Side-chain swaps in a minibinder against a DUF1885 family protein

The target was a DUF1885 family protein from Bacillales.

Target sequence: MKLQSAYIYFVDGSTAASASIDDVKAKFTRYVDMTTKTGKQLGWTYADAAFPYTLEERPDGKDAWFLLKGKDPNMYKAIVVGVGSKNENGSEKHYIQVSLPESATHGDKNKANEYCRYLARDYKAELHLFNNRIQYFQPRKP

Starting binder: SLEERNRRANARLSRIFRRFLRAVEAGRSERVVEAIAREFESFARRASAGGLNSLDNIFAAFQFERSVAKYRDEVAQRQ

Computed backbone of the complex, before any changes:
């Protein structure tokens, strides 16, 4: 089973140098709160459509990653979210990793892209998508 | 049953993963360590293609992928 990953890199111009796993969980909590407000305004169960997952921690993930477990596994299976760093030219480059299992549904792929853009926009980060395209949300230097 | 087949697949993934970790800790050659990694990846791919996609199996694959990446980074730094 091979996972496909997208990466959100913290770069010059980002709102932070890194994020803890708890910081990332808080972004998803805010996402859910925002979509819940939209749902009440429109009279729909919009929040379940926007975030069809339960956030689940596992002991072997500790402070490094968590699971978005699909509420209806036929429609949404799973997304894995983690934080990490890599050595780049002698310095640490921090990132958020969003991973899709090989069994991911079409719904998982769509939601993972949506969540990647949400996180990258919010952090003003550099997003490396599942298809190797790069999106830049950091401000340009004047 | 599907549940039982998923449990058996997870057990095999776990055994291969332990062999990988032991080989890394023992300082076995890159060729030996990478061969075990290919064994894991090959079985995980077949299990996924066979519909054995339990959350436990997804976690095992993610954990392994991160461990392999760490190993490869450490090898690259020594060169």
């Amino acid at each position: 089973m091979k996972l496909q990953s997208a990466y959100i890199y913290f770069v010059d111009g980002s709102t932070a140098a890194s994020a803890s796993i708890d910081d990332v969980k808080a972004k998803f909590t805010r996402y859910v709160d925002m979509t819940t407000k939209t749902g009440k305004q429109l009279g729909w169960t919009y929040a379940d459509a926007a975030f069809p997952y339960t956030l689940e921690e596992r002991p072997d993930g500790k402070d490094a990653w968590f699971l978005l477990k699909g509420k209806d596994p036929n429609m949404y299976k799973a997304i894995v979210v983690g934080v990490g760093s890599k050595n780049e030219n002698g310095s640490e480059k921090h990132y958020i990793q969003v991973s899709l299992p090989e069994s991911a549904t079409h719904g998982d792929k769509n939601k993972a892209n949506e969540y990647c853009r949400y996180l990258a926009r919010d952090y003003k980060a550099e997003l490396h998508l599942f298809n190797n395209r790069i999106q830049y949300f950091q401000p340009r230097k004047p | 049953s599907l549940e039982e087949r998923n449990r058996r697949a997870n057990a095999r993934l776990s055994r291969i993963f332990r062999r990988f970790l032991r080989a890394v800790e023992a300082g076995r050659s890159e060729r030996v360590v990478e061969a075990i990694a290919r064994e894991f990846e090959s079985f995980a791919r077949r299990a996924s293609a066979g519909g054995l996609n339990s959350l436990d199996n997804i976690f095992a694959a993610f954990q392994f992928e991160r461990s392999v990446a760490k190993y490869r980074d450490e090898v690259a730094q020594r060169q």

Every structure and every verdict on binding here came from computation, not from experiment.

Candidate 1. The double swap N10Y/I58F made the starting binder far more likely to bind, by the model, and the result became the parent for the next swaps. The start had no reliable placement on the target. Now F58, on binder helix 3, lay against target L3, V80, S99, L100 and P101, a mostly nonpolar patch suited to a hydrophobic side chain. Y10, on helix 1, made no consistent contact, but because the swaps came together, neither could take the credit alone.

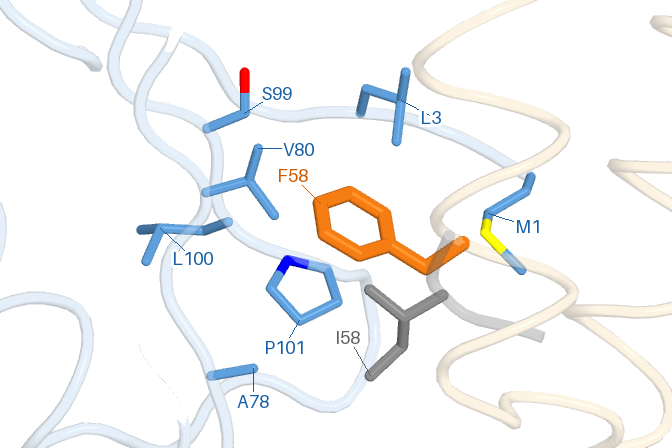
The I58F swap, with the old side chain in gray, the new one in orange and target residues including L3, V80 and P101 in blue. Here and below, any dashes link polar atoms that lie close in one sampled model; the text counts only contacts that most of the models share.

Candidate 2. L55D was predicted to be strongly deleterious and was dropped. The parent's L55, on helix 3, only grazed target A78, yet with aspartate the binder could not be placed reliably. So slight a contact hardly explained the loss, though the cost of putting a charge in a partly sheltered spot may have contributed.

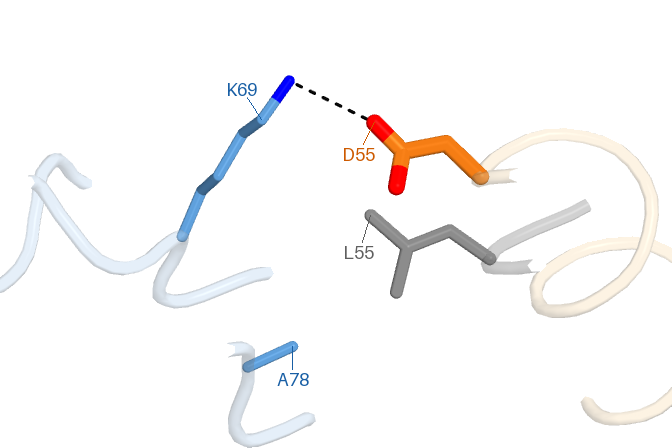
The L55D swap beside target K69 and A78.

Candidate 3. With A44W/F62H, the model rated the binder far less likely to bind, and the parent stayed. A44, on helix 2, had touched target M1 and shared a backbone hydrogen bond with it, while F62, on helix 3, had rested against target W65, V80, Q97 and S99. No convincing complex remained. Either the bulk of tryptophan or the polarity of histidine could have been responsible.

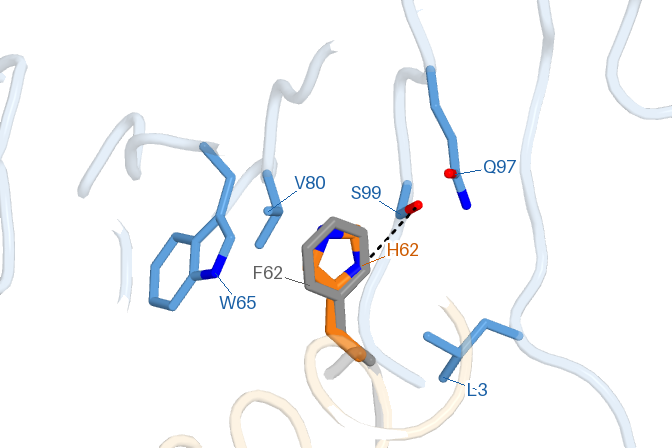
The F62H swap among target L3, W65, V80, Q97 and S99.

Candidate 4. A44S/F62N was predicted to be highly deleterious and was discarded. The binder again lost its defined position. Serine was a small change beside target M1, whereas asparagine removed the ring that had met target W65 and V80. That made F62N the likelier cause, although this pair could not establish it.

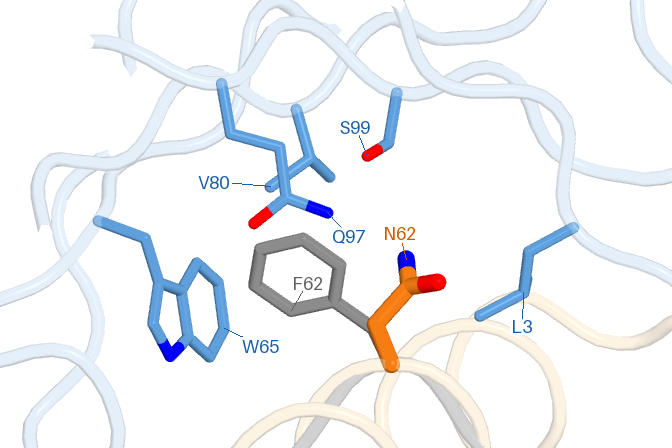
The F62N swap, overlaid on the parent's pose, with target L3, W65, V80, Q97 and S99.

Candidate 5. Q77R was predicted to be neutral and was not kept. Near the end of binder helix 3, glutamine had leaned on target N87, which arginine only brushed. A salt bridge between binder D56 and target R58 also disappeared, suggesting that this parent depended little on either interaction.

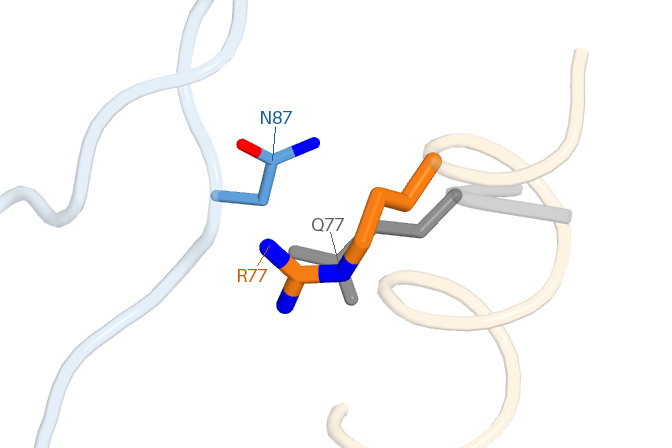
The Q77R swap next to target N87.

Candidate 6. Q63K/D73W left the binder much less likely to bind, by the model, and was rejected. On helix 3, Q63 had hydrogen-bonded to target D60 and touched W65, while D73 had lain against target K86 and N87 and bonded to the N87 backbone. The variant had no dependable pose. Lysine might seem a natural partner for D60, but any such benefit could have been masked by putting a bulky ring in place of the acid beside K86.

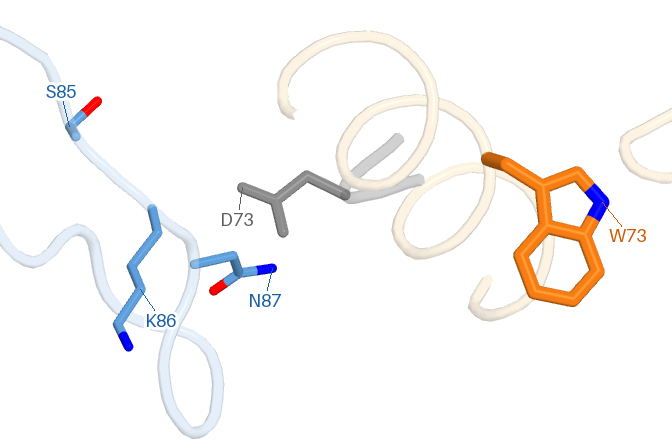
The D73W swap, overlaid on the parent's pose, with target S85, K86 and N87.

Candidate 7. The single swap F62D was predicted to be severely deleterious, so the parent was retained. With the phenylalanine gone from target W65, V80, Q97 and S99, the model found no trustworthy arrangement. This isolated position 62 as important, probably because a short, charged side chain could not cover that largely hydrophobic surface and was costly to remove from water.

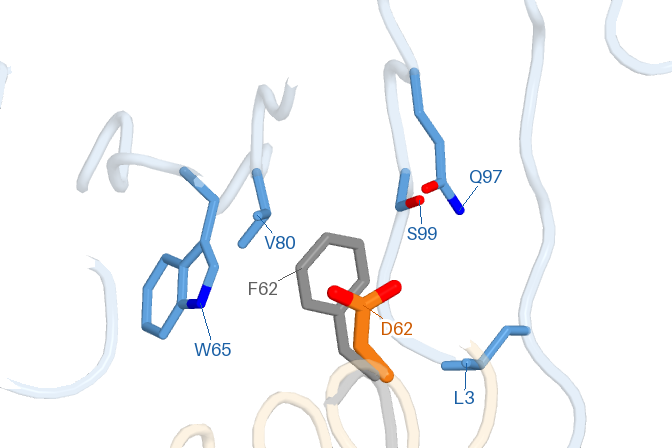
The F62D swap, overlaid on the parent's pose, with target L3, W65, V80, Q97 and S99.

Candidate 8. A44S alone left the binder about as likely to bind as before, by the model, and was not adopted. Serine lost both the packing and the backbone hydrogen bond that alanine had made with target M1. Those contacts therefore seemed dispensable, which pointed to F62N as the damaging swap in candidate 4.

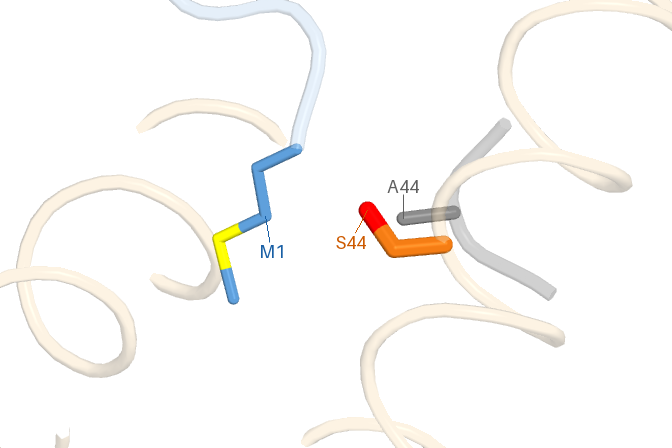
The A44S swap near target M1.

Candidate 9. F59L was predicted to be strongly beneficial and gave the new parent. On helix 3, phenylalanine had contacted target R58, W65, L67 and V80. Leucine kept R58 and W65, and binder L55 now reached target L67. The smaller hydrophobic side chain may have let the helix settle more comfortably, even though position 59 itself touched less of the target.

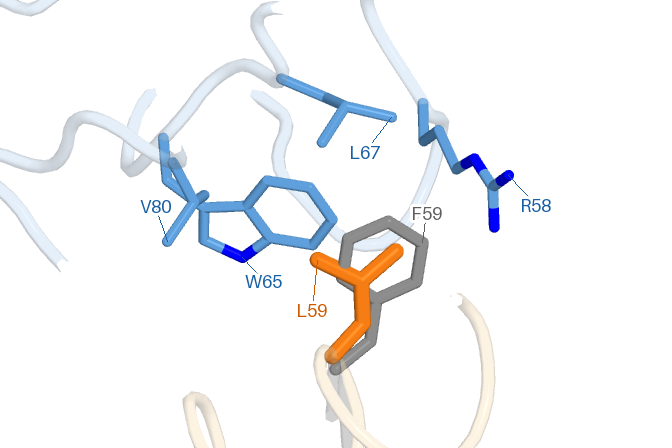
The F59L swap among target R58, W65, L67 and V80.

Candidate 10. After R66Y, the binder was far less likely to bind, by the model, and arginine was kept. R66, on helix 3, had hydrogen-bonded to the backbone of target V83 and to Q97, against which it also lay. Tyrosine gave no reliable complex, plausibly because a rigid ring with one hydroxyl could not reproduce arginine's flexible reach and multiple hydrogen-bond donors.

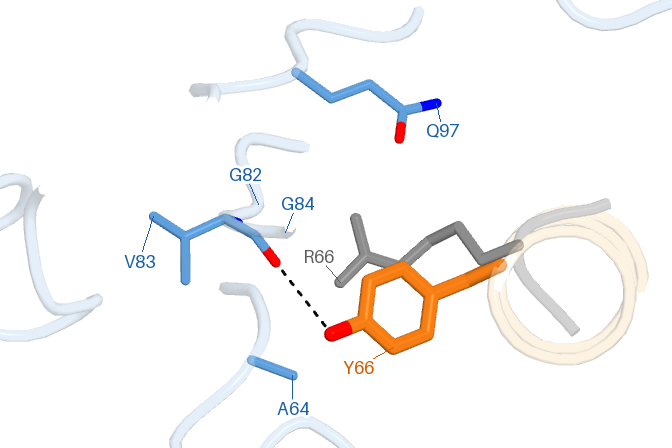
The R66Y swap with target A64, G82, V83, G84 and Q97.

Candidate 11. L59M was predicted to be sharply deleterious and went no further. Leucine had touched target R58 and W65, whereas methionine touched W65 and V80. Losing R58 could not be the whole story at this position, since the less favored phenylalanine had contacted it too. Leucine's compact, branched shape may simply have fitted best.

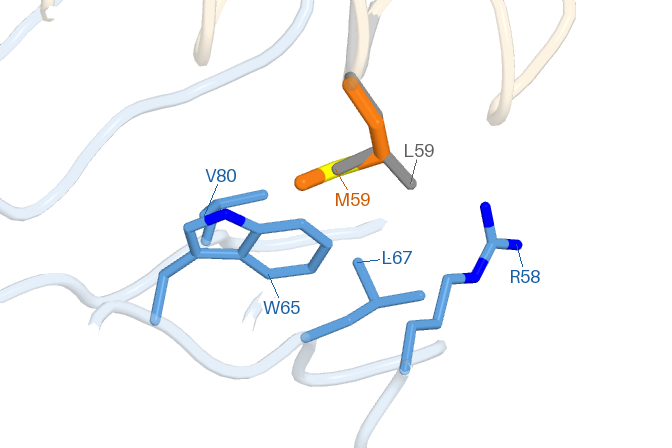
The L59M swap among target R58, W65, L67 and V80.

Candidate 12. The model judged A44Y/F62K less likely to bind than the parent, which stayed in place. The binder took up a different pose, in which Y44 touched and hydrogen-bonded to target D60, replacing alanine's contact with M1. K62 had no lasting partner, whereas F62 had met target L3, W65, V80, Q97 and S99. Loss of that hydrophobic anchor may have driven the shift, though the tyrosine could also have contributed.

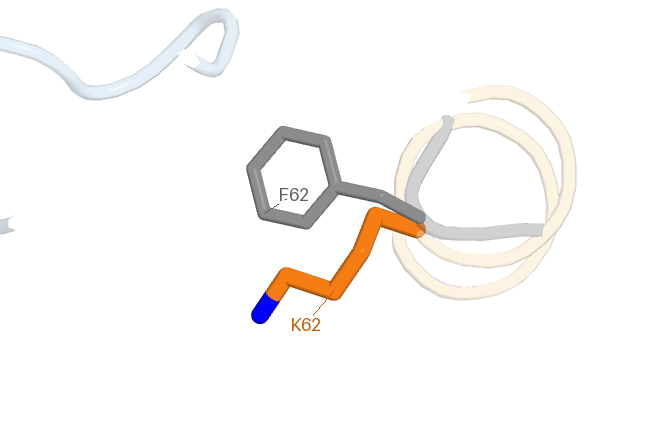
The F62K swap, with the parent overlaid on the new pose and no target residue near enough to draw.

Candidate 13. R45S/R66Q was predicted to be deleterious and was set aside. On helix 2, R45 had only skimmed target M1, and serine now hydrogen-bonded to its backbone. Binder A61 also gained contact with M1, and binder E65 bonded to target Q97. However, Q66 lost arginine's hydrogen bonds and merely brushed target A64, W65, V83 and Q97. The gains apparently did not make up for glutamine's shorter reach.

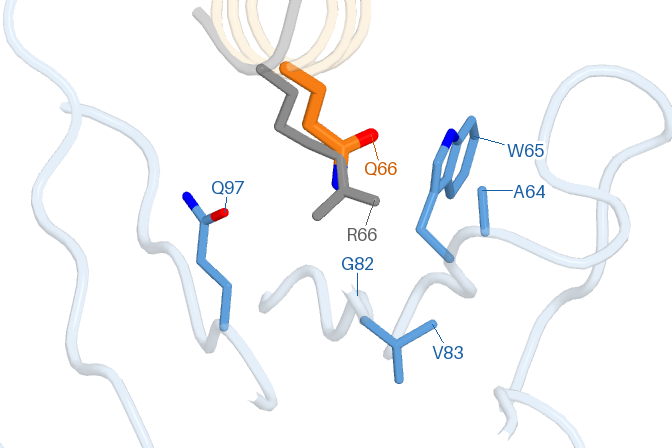
The R66Q swap with target A64, W65, G82, V83 and Q97.

Candidate 14. The prediction for N57S was neutral, and the parent was unchanged. N57, on helix 3, had no persistent contact with the target. Serine lightly touched target M1, and binder A61 also came against M1. As in candidate 8, changes around that terminal methionine seemed to count for little.

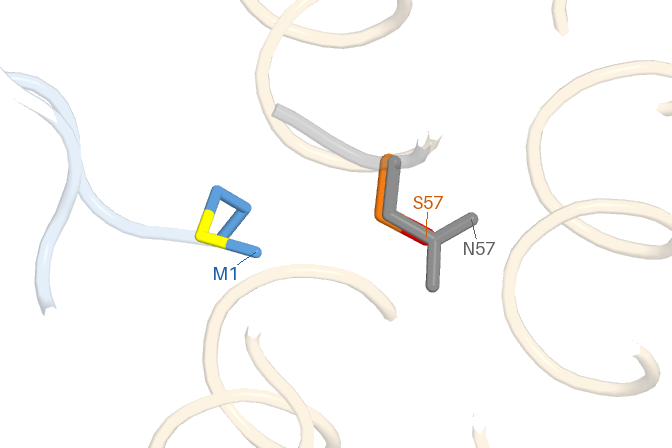
The N57S swap near target M1.

Candidate 15. F58K/Q77R made the binder far less likely to bind, by the model, and was not carried forward. F58 had covered target L3, V80, S99, L100 and P101, and binder Q77 had hydrogen-bonded to target N87. The variant could not be positioned with confidence. Since Q77R alone had been neutral in an earlier parent, a lysine charge facing the nonpolar patch was the more probable cause.

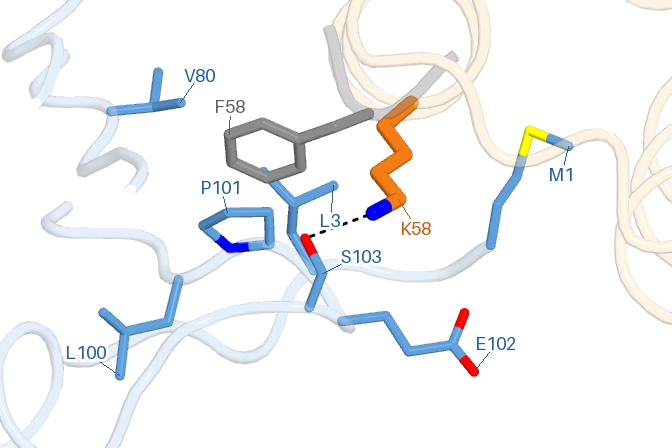
The F58K swap with target residues including L3, V80, L100 and P101.

Candidate 16. R66I/D73R was predicted to be very deleterious and was dropped. No credible pose survived the joint loss of R66's bonds to target V83 and Q97 and D73's bonds to target N87. Isoleucine's side chain could not hydrogen-bond, and arginine would have brought a positive charge near target K86. Either change might have been enough.

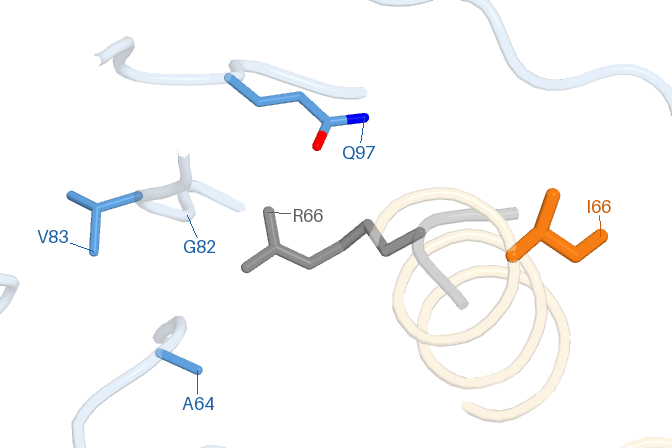
The R66I swap, overlaid on the parent's pose, with target A64, G82, V83 and Q97.

Candidate 17. With R45F, the binder was about as likely to bind as the parent, by the model, so the swap was not kept. Phenylalanine grazed target M1 just as arginine had, and binder L55 picked up target K69. Tolerance of such different side chains suggested that position 45 lay at the fringe of the interface.

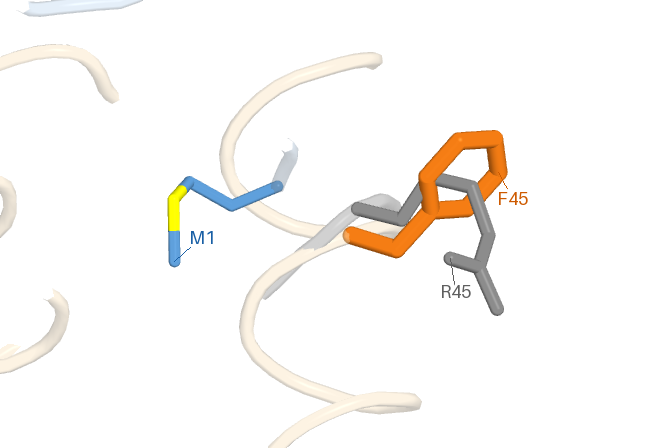
The R45F swap near target M1.

Candidate 18. F58I, a return to the starting residue, was predicted to be beneficial and produced the new parent. Phenylalanine had lain against target L3, V80, S99, L100 and P101, while isoleucine kept P101 and met target M1 and K77. The backbone of binder N53 gained a hydrogen bond to target K77, binder N57 reached M1, and binder L55 traded target L67 for K69. With L59 present, the smaller side chain may have let this end of helix 3 seat better. The result also warned against assuming that F58 had caused the gain in candidate 1.

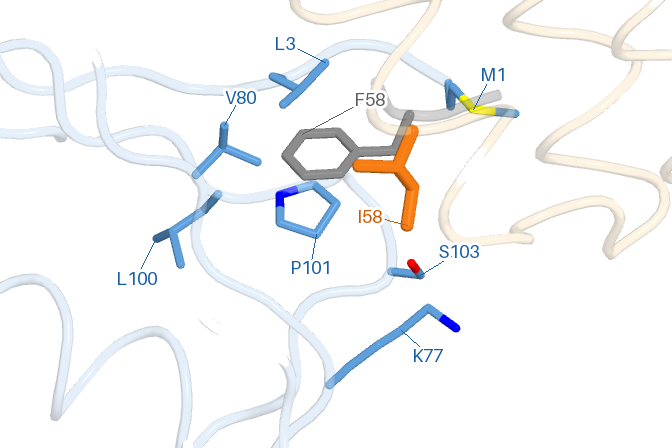
The F58I swap with target residues including M1, L3, K77, V80 and P101.

Candidate 19. Q63F/D73E was predicted to be strongly deleterious, and the parent stood. Binder Q63 had hydrogen-bonded to target D60, and binder D73 to target N87, but the variant had no reliable placement. Phenylalanine could not supply the first bond, and glutamate, though still acidic, may have been too long for the second. Their separate effects remained unknown.

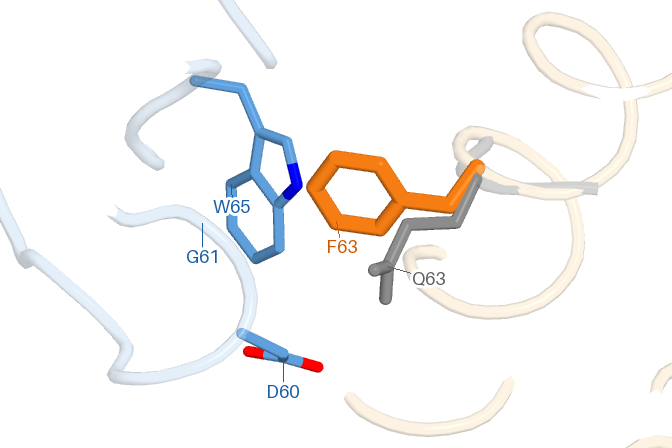
The Q63F swap, overlaid on the parent's pose, with target D60, G61 and W65.

The best design overall was candidate 18: SLEERNRRAYARLSRIFRRFLRAVEAGRSERVVEAIAREFESFARRASAGGLNSLDNILAAFQFERSVAKYRDEVAQRQ

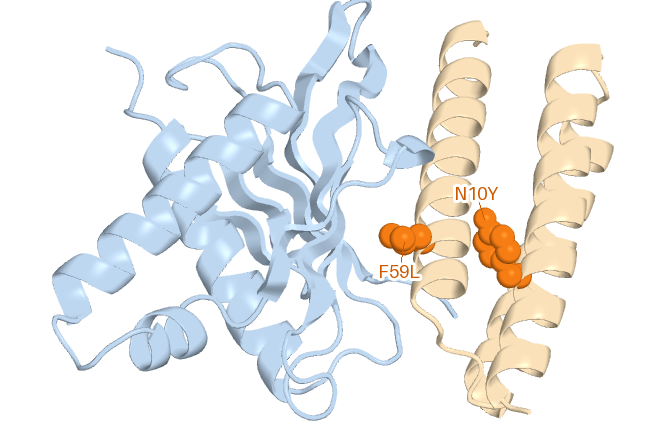
The final complex, with the target in pale blue, the binder in pale orange and the side chains changed from the start, N10Y/F59L, as orange spheres.

This design differed from the start only by N10Y/F59L, yet it was far more likely to bind, by the model. F59L had been tested alone. N10Y had not, and the contacts did not explain any part it played.

The predictions favored an interface carried by binder helix 3, with a hydrophobic center against target L3, W65, L67 and V80. They favored phenylalanine at 62, leucine over phenylalanine or methionine at 59 and, alongside L59, isoleucine over phenylalanine at 58. In the final design, L59 reached the same target residues that F59 once had, suggesting that fit mattered more than bulk. Around this center, the favored design kept hydrogen bonds from binder R66 to target V83 and Q97, from binder Q63 to target D60, and from binder D73 to target N87. Support was firmest for R66, since Q63 and D73 were changed only in double swaps.

The predictions argued against aspartate at binder position 55, polar or charged side chains at 62, replacement of R66 and, probably, lysine at 58. The single swaps tried at the peripheral binder positions 44, 45, 57 and 77 were tolerated but brought no predicted gain.